Mutating a minibinder against a Tamlana DUF2141 protein

The target is a DUF2141 domain-containing protein from Tamlana, possibly a single domain of it.

Target sequence: MANVKYQRLEVKYPIGTTAGTKRDNEITLDPEMDRVVGVAMYPISDGGVTAIRLGLRDSSGEIQEPTHEDDFIDKGFGGYYERKKPLDVEARGRKMYVSVEIPADLTAELAFDLVFVLKND

Starting binder sequence: SELYRELKEALEEEDEPRGVVDLLIKIPDLGPEDFDNPGDWEELMEFADEKMDAFIRLRRERRERRRREREAQ

Predicted complex (target, then binder):
Amino acid sequence: MANVKYQRLEVKYPIGTTAGTKRDNEITLDPEMDRVVGVAMYPISDGGVTAIRLGLRDSSGEIQEPTHEDDFIDKGFGGYYERKKPLDVEARGRKMYVSVEIPADLTAELAFDLVFVLKND
Amino acid sequence: SELYRELKEALEEEDEPRGVVDLLIKIPDLGPEDFDNPGDWEELMEFADEKMDAFIRLRRERRERRRREREAQ
Repeated sequence: MANVKYQRLEVKYPIGTTAGTKRDNEITLDPEMDRVVGVAMYPISDGGVTAIRLGLRDSSGEIQEPTHEDDFIDKGFGGYYERKKPLDVEARGRKMYVSVEIPADLTAELAFDLVFVLKND
Repeated sequence: SELYRELKEALEEEDEPRGVVDLLIKIPDLGPEDFDNPGDWEELMEFADEKMDAFIRLRRERRERRRREREAQ
């Protein structure tokens, strides 16, 4: 059994969603995994807008203040999980909340997956 | 190995980002020991990310095109 697991949060906003819409996107991290060591955004559809901003927080507070989506894009070097945006956050059944800042009203569906890299040691 | 070939072909044939991510998240449920060659698992992980790199690049190109189009109007 591998000591690494990917856990996906699917994020979708329908056509017509207005800029500034507030919604918490929540994922409960696998209780059998120790830590979240990485995250990546995988685009599905772009909503017809320019870049979005993404933020992360959990029950202990802010992990990442909202930042340009490119900060969540794979770096293109290192091992498969080391290429991802590094995180060092407890998993073990804790909840993580993802904020999305949409820069303009959507003219198509905005969809992407956030994939969290969980690891045991 | 048959498992490596099956997964590699599935990734190669996938033309949509949703389908690539669906496969990408399943590979870590396996381990290196599930494959005949010890490097096969890592090669699949890397290939899945390479497939997603193309979609990421297309997204960036569309973002930049939209910015330019708005400025031209």

All structures and mutation effects here are inferred from computer predictions, and none has been measured.

Q: Where does a binder with E33->Q and I56->T land relative to the starting design?

A: Far below it in predicted binding. The binder's E33 sits in a loop with no stable target contact, while I56, on helix 3, rests against the target's P43 and I73. The variant cannot be placed reliably on the target. A smaller, polar threonine may cover that nonpolar patch poorly, though the two mutations are not separated. The start remains the working design.

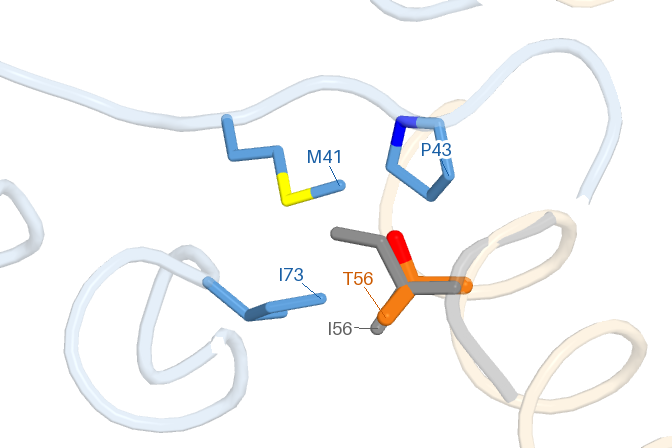
I56->T near the target's M41, P43 and I73, with the old side chain gray, the new one orange and target residues blue. Throughout, dashed lines are the polar contacts of just the one model drawn; the discussion ignores those that don't recur across predictions.

Q: Do L24->I and R59->K improve complementarity with the target?

A: No, predicted binding worsens sharply. L24, on binder helix 2, lies against the target's Y6 and Y42. R59, on helix 3, lies along the target's P43 and D46 and forms a salt bridge with its E69. Both swaps keep the general chemistry, yet no trustworthy complex emerges. Side-chain shape may matter, but there are no new contacts to check. Neither mutation is kept.

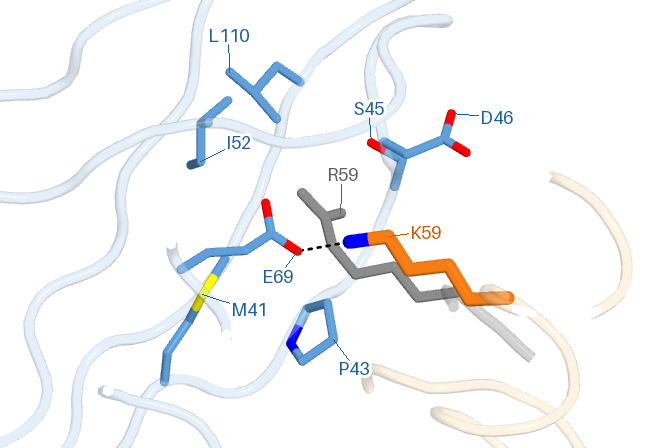
R59->K among target residues including P43, D46 and E69.

Q: With P17->R and D49->S, does predicted binding drop?

A: Yes, steeply. The binder's P17, on helix 2, touches the target's I44. D49, on helix 3, hydrogen-bonds to the target's Y42 and pairs with its K84, though close to its like-charged D74. Arginine puts bulk and charge by a nonpolar contact, and serine cannot form a salt bridge. Either could hurt, but the binding mode is too uncertain to say, and both are discarded.

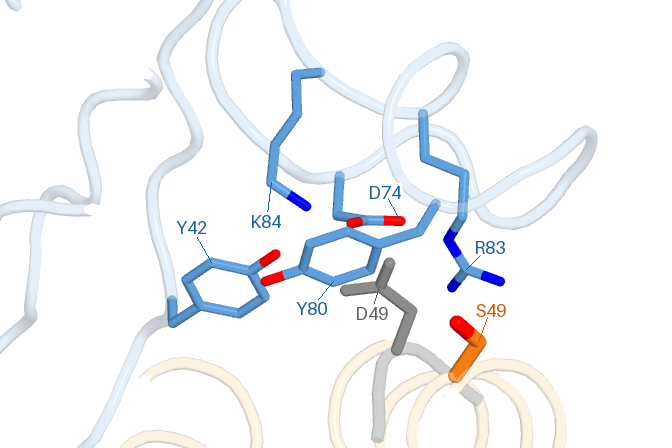
D49->S with the target's Y42, D74, Y80, R83 and K84.

Q: Should I expect R59->Y and R63->N to boost binding?

A: No, expect a decline. On binder helix 3, Y59 retains the contacts with the target's P43 and D46, reaches its I73, and trades the salt bridge to its E69 for a hydrogen bond. R63 had lain against the target's T50 and A51 and paired with its E69 and D70, whereas the shorter, neutral N63 only hydrogen-bonds to E69. That lost reach and charge is the likelier cost. The working design is unchanged.

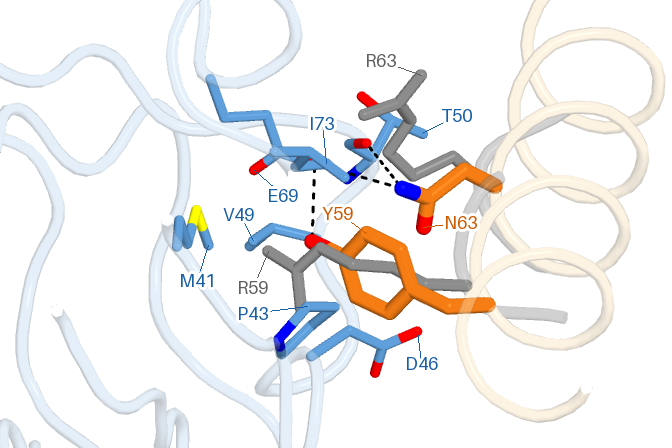
R59->Y and R63->N near target residues including P43, D46, T50, E69 and I73.

Q: If we introduce V21->Q and L24->K, should the binder improve?

A: No, expect a large decline. On binder helix 2, V21 nestles against the target's Y42 and D113, and L24 against its Y6 and Y42. The variant has no dependable docked structure. Making both neighbors polar at once may strip too much nonpolar cover from the target's Y42. The pair is dropped.

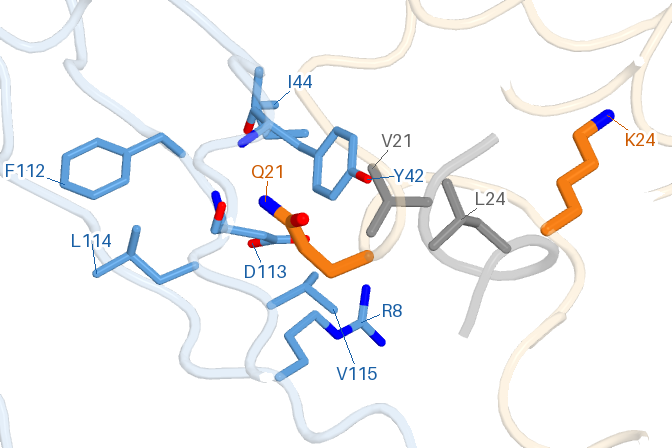
V21->Q and L24->K, laid onto the earlier design's pose, near target residues including Y42, I44 and D113.

Q: Where does the variant with R60->E and R66->F land relative to the working design?

A: Far below it, by prediction. On binder helix 3, R60 pairs with the target's D70 and touches its I73, while R66 pairs with its D46 and lies over its G48 and V49. The new complex is unresolved, but the mutations remove positive charge facing an acidic surface, and E60 could be repelled by the target's D70. Both arginines stay.

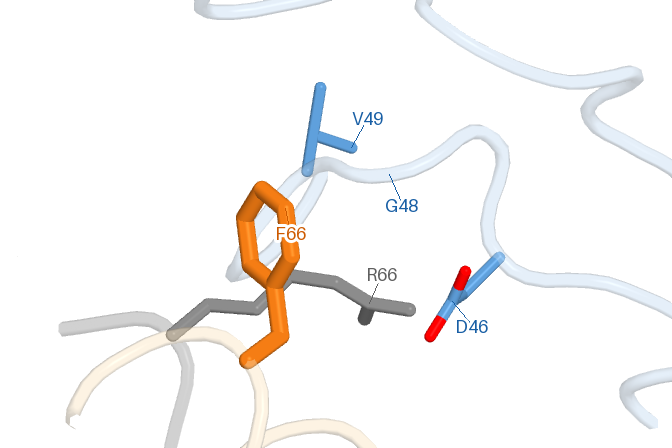
R66->F beside the target's D46, G48 and V49.

Q: Do L24->R and R66->K give a better fit to the target?

A: No, modelled binding is much worse. The binder's L24 contacts the target's Y6 and Y42, where arginine brings a broad, charged tip. Lysine at binder position 66 keeps the charge that pairs with the target's D46 but changes its shape and reach. Without a credible placement, the cause stays open, and neither is retained.

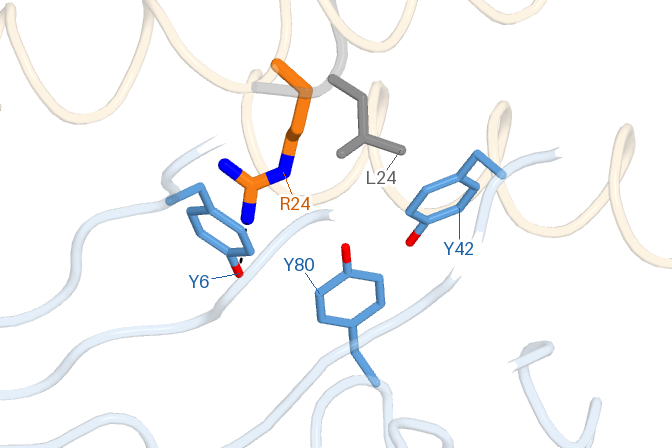
L24->R with the target's Y6, Y42 and Y80.

Q: Judge the variant with L24->K and R59->Y: does predicted binding drop?

A: No, it climbs. The binder's K24 leaves the target's Y6 but stays on its Y42 and makes a hydrogen bond involving backbone with its Y80. Y59 again adds the target's I73 to P43 and D46, and hydrogen-bonds to E69. A ring with a hydroxyl seems suited to this partly nonpolar, partly acidic site. The binder's R63 gives up the target's D70 but gains a hydrogen bond to the D46 backbone.

Each mutation appeared earlier in a losing pair, which suggests that V21->Q and R63->N did the harm there, or that these two work only together. Both enter the working design.

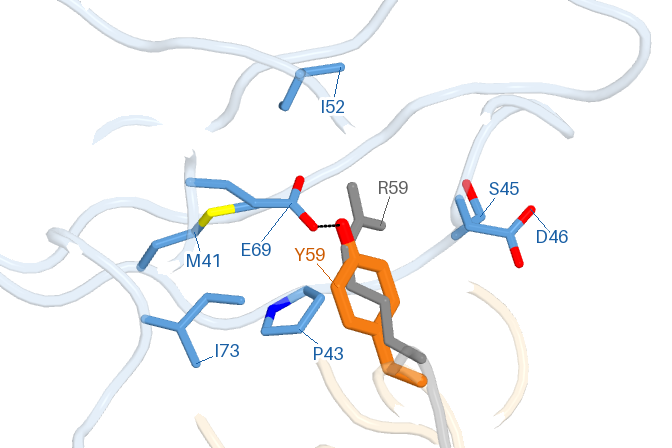
R59->Y among target residues including P43, D46, E69 and I73.

Q: Should I expect D22->H and M45->V to strengthen binding?

A: No, expect a severe decline. D22, on binder helix 2, forms a salt bridge with the target's R8, and M45, on helix 3, leans on its Y80. Histidine removes the negative charge, while valine is shorter and less comfortable in a helix. Either might explain why the prediction settles on no convincing complex. Neither is carried forward.

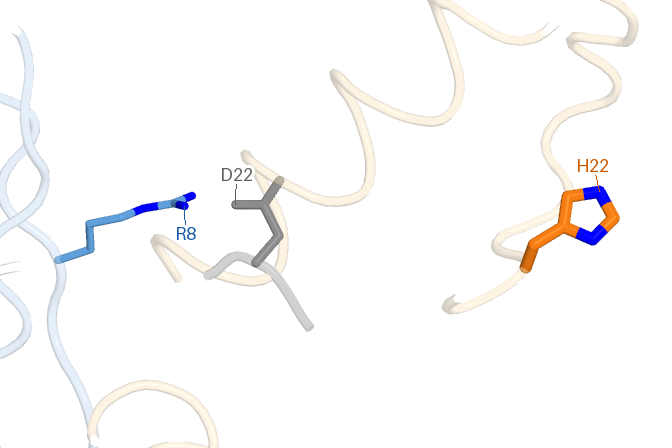
D22->H, laid onto the earlier design's pose, beside the target's R8.

Q: If we introduce P28->L and D49->N, should we expect an improvement?

A: Yes, better binding is predicted. On binder helix 2, P28 touches the target's Y6 and Y80, and L28 keeps only Y6. The binder's D49 now pairs with the target's R83, and N49 keeps the contact without the salt bridge. K24 of the binder also loses its hydrogen bond to the target's Y80. These losses do not explain a gain, though replacing proline may steady the helix. Both mutations join the working design.

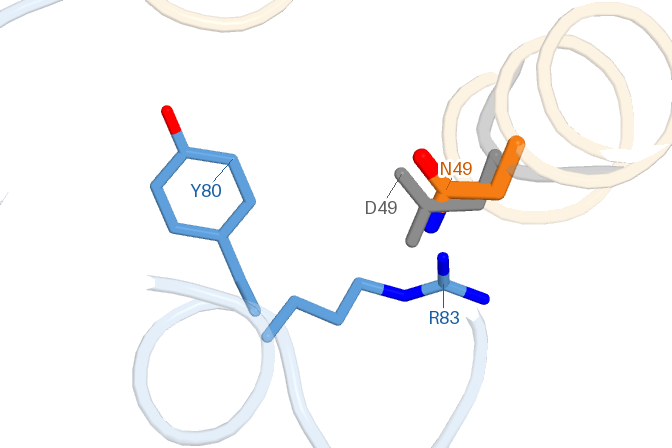
D49->N with the target's Y80 and R83.

Q: Where does the variant with M52->V and R67->F land?

A: Above the working design in predicted binding. On binder helix 3, V52 sits against the target's Y42 as methionine did, and F67 only grazes its T50, as arginine did. The differences appear on binder helix 2, where V21 reaches the target's I44 and K24 hydrogen-bonds to its Y42, although D22 nears the like-charged target D113. The compact valine may let the helices settle differently, but it is not tested alone. Both are kept.

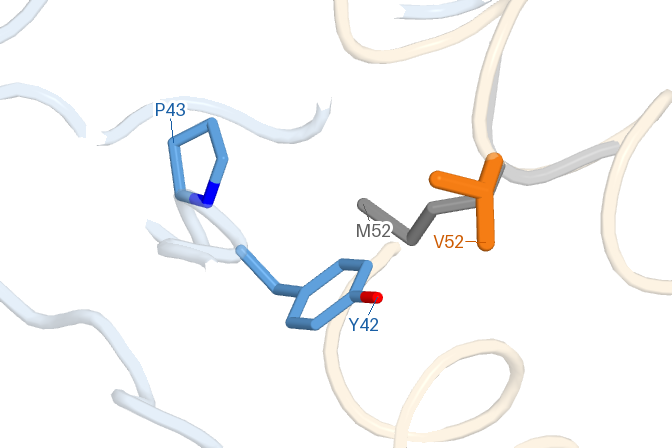
M52->V beside the target's Y42 and P43.

Q: Do F55->K and R66->W improve complementarity?

A: No, predicted binding is about the same. On binder helix 3, F55 touches the target's P43, while K55 makes no lasting contact. W66 covers the target's G48, V49 and T50 as arginine did, without the salt bridge to its D46. Those lost contacts may be dispensable, or the broad tryptophan ring may compensate. The working design stays as it is.

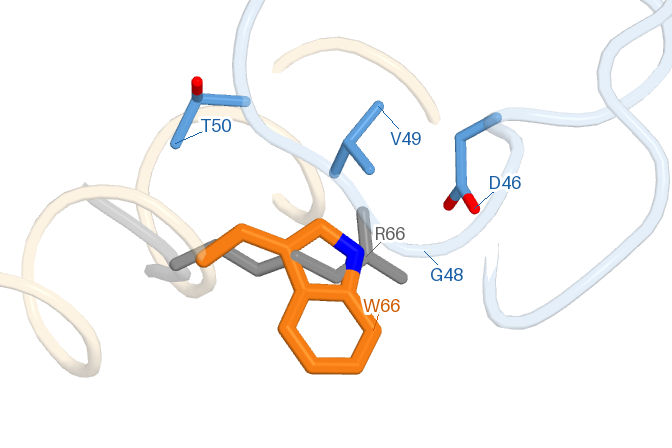
R66->W with the target's D46, G48, V49 and T50.

Q: With R18->K and L28->I, does modelled binding fall?

A: Yes, it falls. On binder helix 2, K18 keeps arginine's contact with the target's I44 and salt bridge to its D113, remains near its like-charged R8, and adds a salt bridge to its E10. I28 touches the target's Y6 as leucine did. However, the binder's V21 slips off the target's I44, and K24 no longer rests against its Y42. That looser packing may outweigh the added charge pair. Neither mutation is adopted.

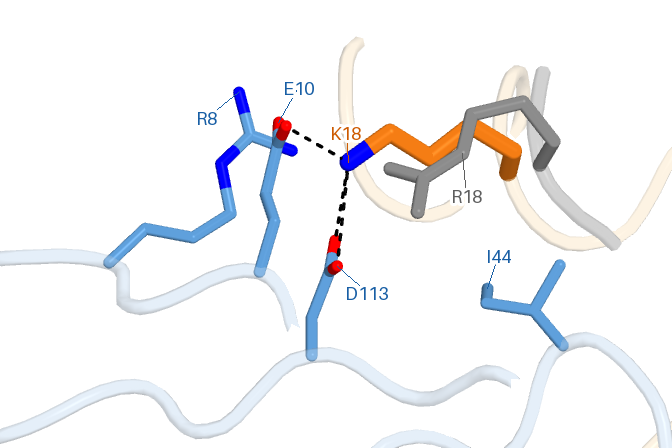
R18->K among the target's R8, E10, I44 and D113.

Q: Should I expect a boost from L28->M and Y59->G?

A: No, expect a large decline. The binder's M28 keeps the target's Y6 and adds its Y80, but G59 loses all that tyrosine held at the target's P43, D46, E69 and I73. The binder's R63 also loses its hold on the target's D46 and V49. Glycine, which leaves a gap and tends to loosen helices, is the probable cause. Both are set aside.

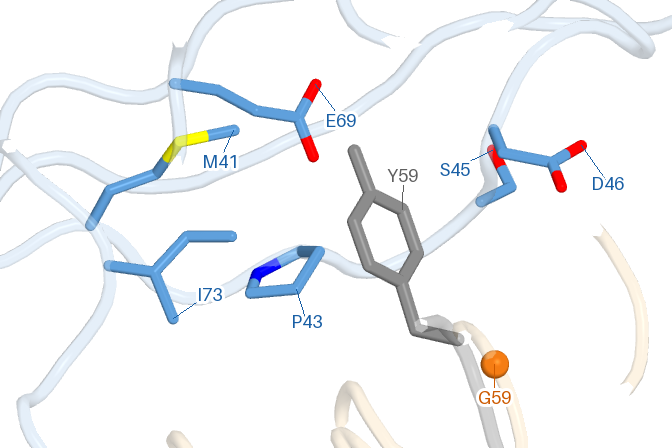
Y59->G near target residues including P43, D46, E69 and I73.

Q: If we introduce N49->R and Y59->H, should the binder improve?

A: No, expect a decline. The binder's N49 touches the target's R83, whereas R49 turns to its G76 and hydrogen-bonds to the backbone there, perhaps avoiding a like charge. H59 keeps the target's P43 and D46 and the hydrogen bond to E69, but its smaller ring misses I73. The binder's V21 also loses the target's I44 and D113. Reduced packing plausibly explains the result, and the working design stands.

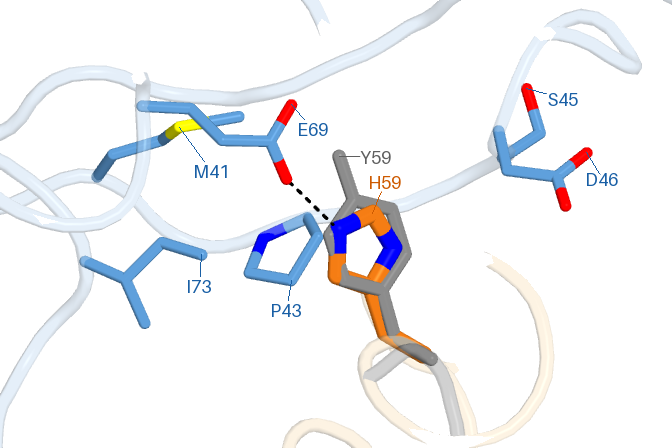
Y59->H among target residues including P43, D46, E69 and I73.

Q: Where does the variant with V21->E and R66->E land?

A: Far below the working design in predicted binding. The binder's V21 contacts the target's Y42, I44 and D113, while E21 keeps only Y42, and the binder's K24 loses its grip on that tyrosine. E66 still covers the target's G48, V49 and T50 but cannot pair with its D46. Losing that salt bridge was tolerated in the tryptophan variant, so disrupted packing around position 21 and new negative charge near target aspartates are likelier causes. Neither is kept.

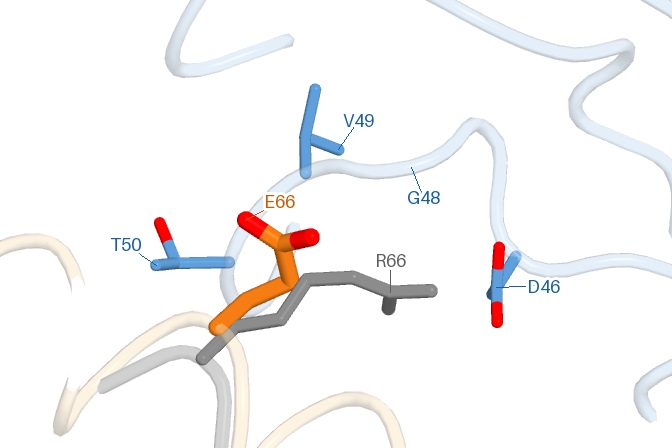
R66->E beside the target's D46, G48, V49 and T50.

Q: Which design comes out best?

A: The one carrying L24->K, P28->L, D49->N, M52->V, R59->Y and R67->F. It is predicted to bind far better than the start, with a confidently modelled interface.

Final binder sequence: SELYRELKEALEEEDEPRGVVDLKIKILDLGPEDFDNPGDWEELMEFANEKVDAFIRLYRERRERRFREREAQ

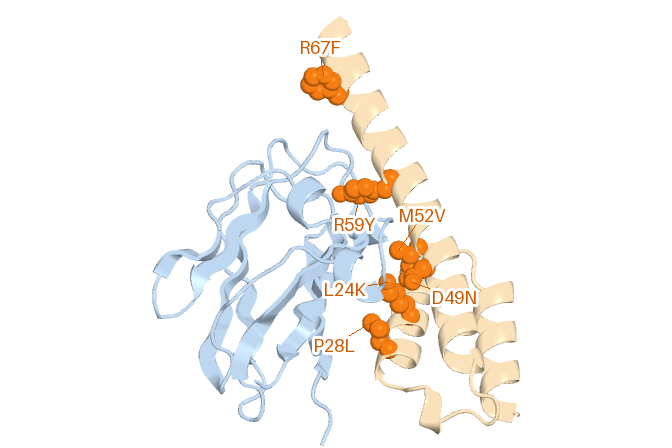
The whole final complex, with the target pale blue, the binder pale orange and side chains that differ from the start as orange spheres.

Q: What does this target want from a binder?

A: The predictions favor close packing around the target's Y42, P43 and I44, with charge pairs alongside. Mutations always came in pairs, so preferences at single positions are inferences.

On binder helix 2, they favor a small nonpolar V21 against the target's Y42 and I44, K24 hydrogen-bonding to its Y42, and L28 on its Y6. The binder's R18 and D22 supply opposite charges for the target's D113 and R8.

On binder helix 3, they favor a neutral N49 by the target's R83, nonpolar V52 and I56 on its Y42 and P43, and above all Y59, large enough to reach its I73 and able to hydrogen-bond to its E69. Binder arginines 60, 62, 63 and 66 meet the target's acidic D46, E69 and D70, with R63 also bonding to the backbone of the target loop at D46, V49 and T50. Binder positions 55 and 66 show some latitude.

The predictions argue against polar residues at binder position 21, shrinking 56, 59 or 63, and acids at 60 or 66. Even conservative swaps can fare badly here, and an extra salt bridge may not make up for lost packing.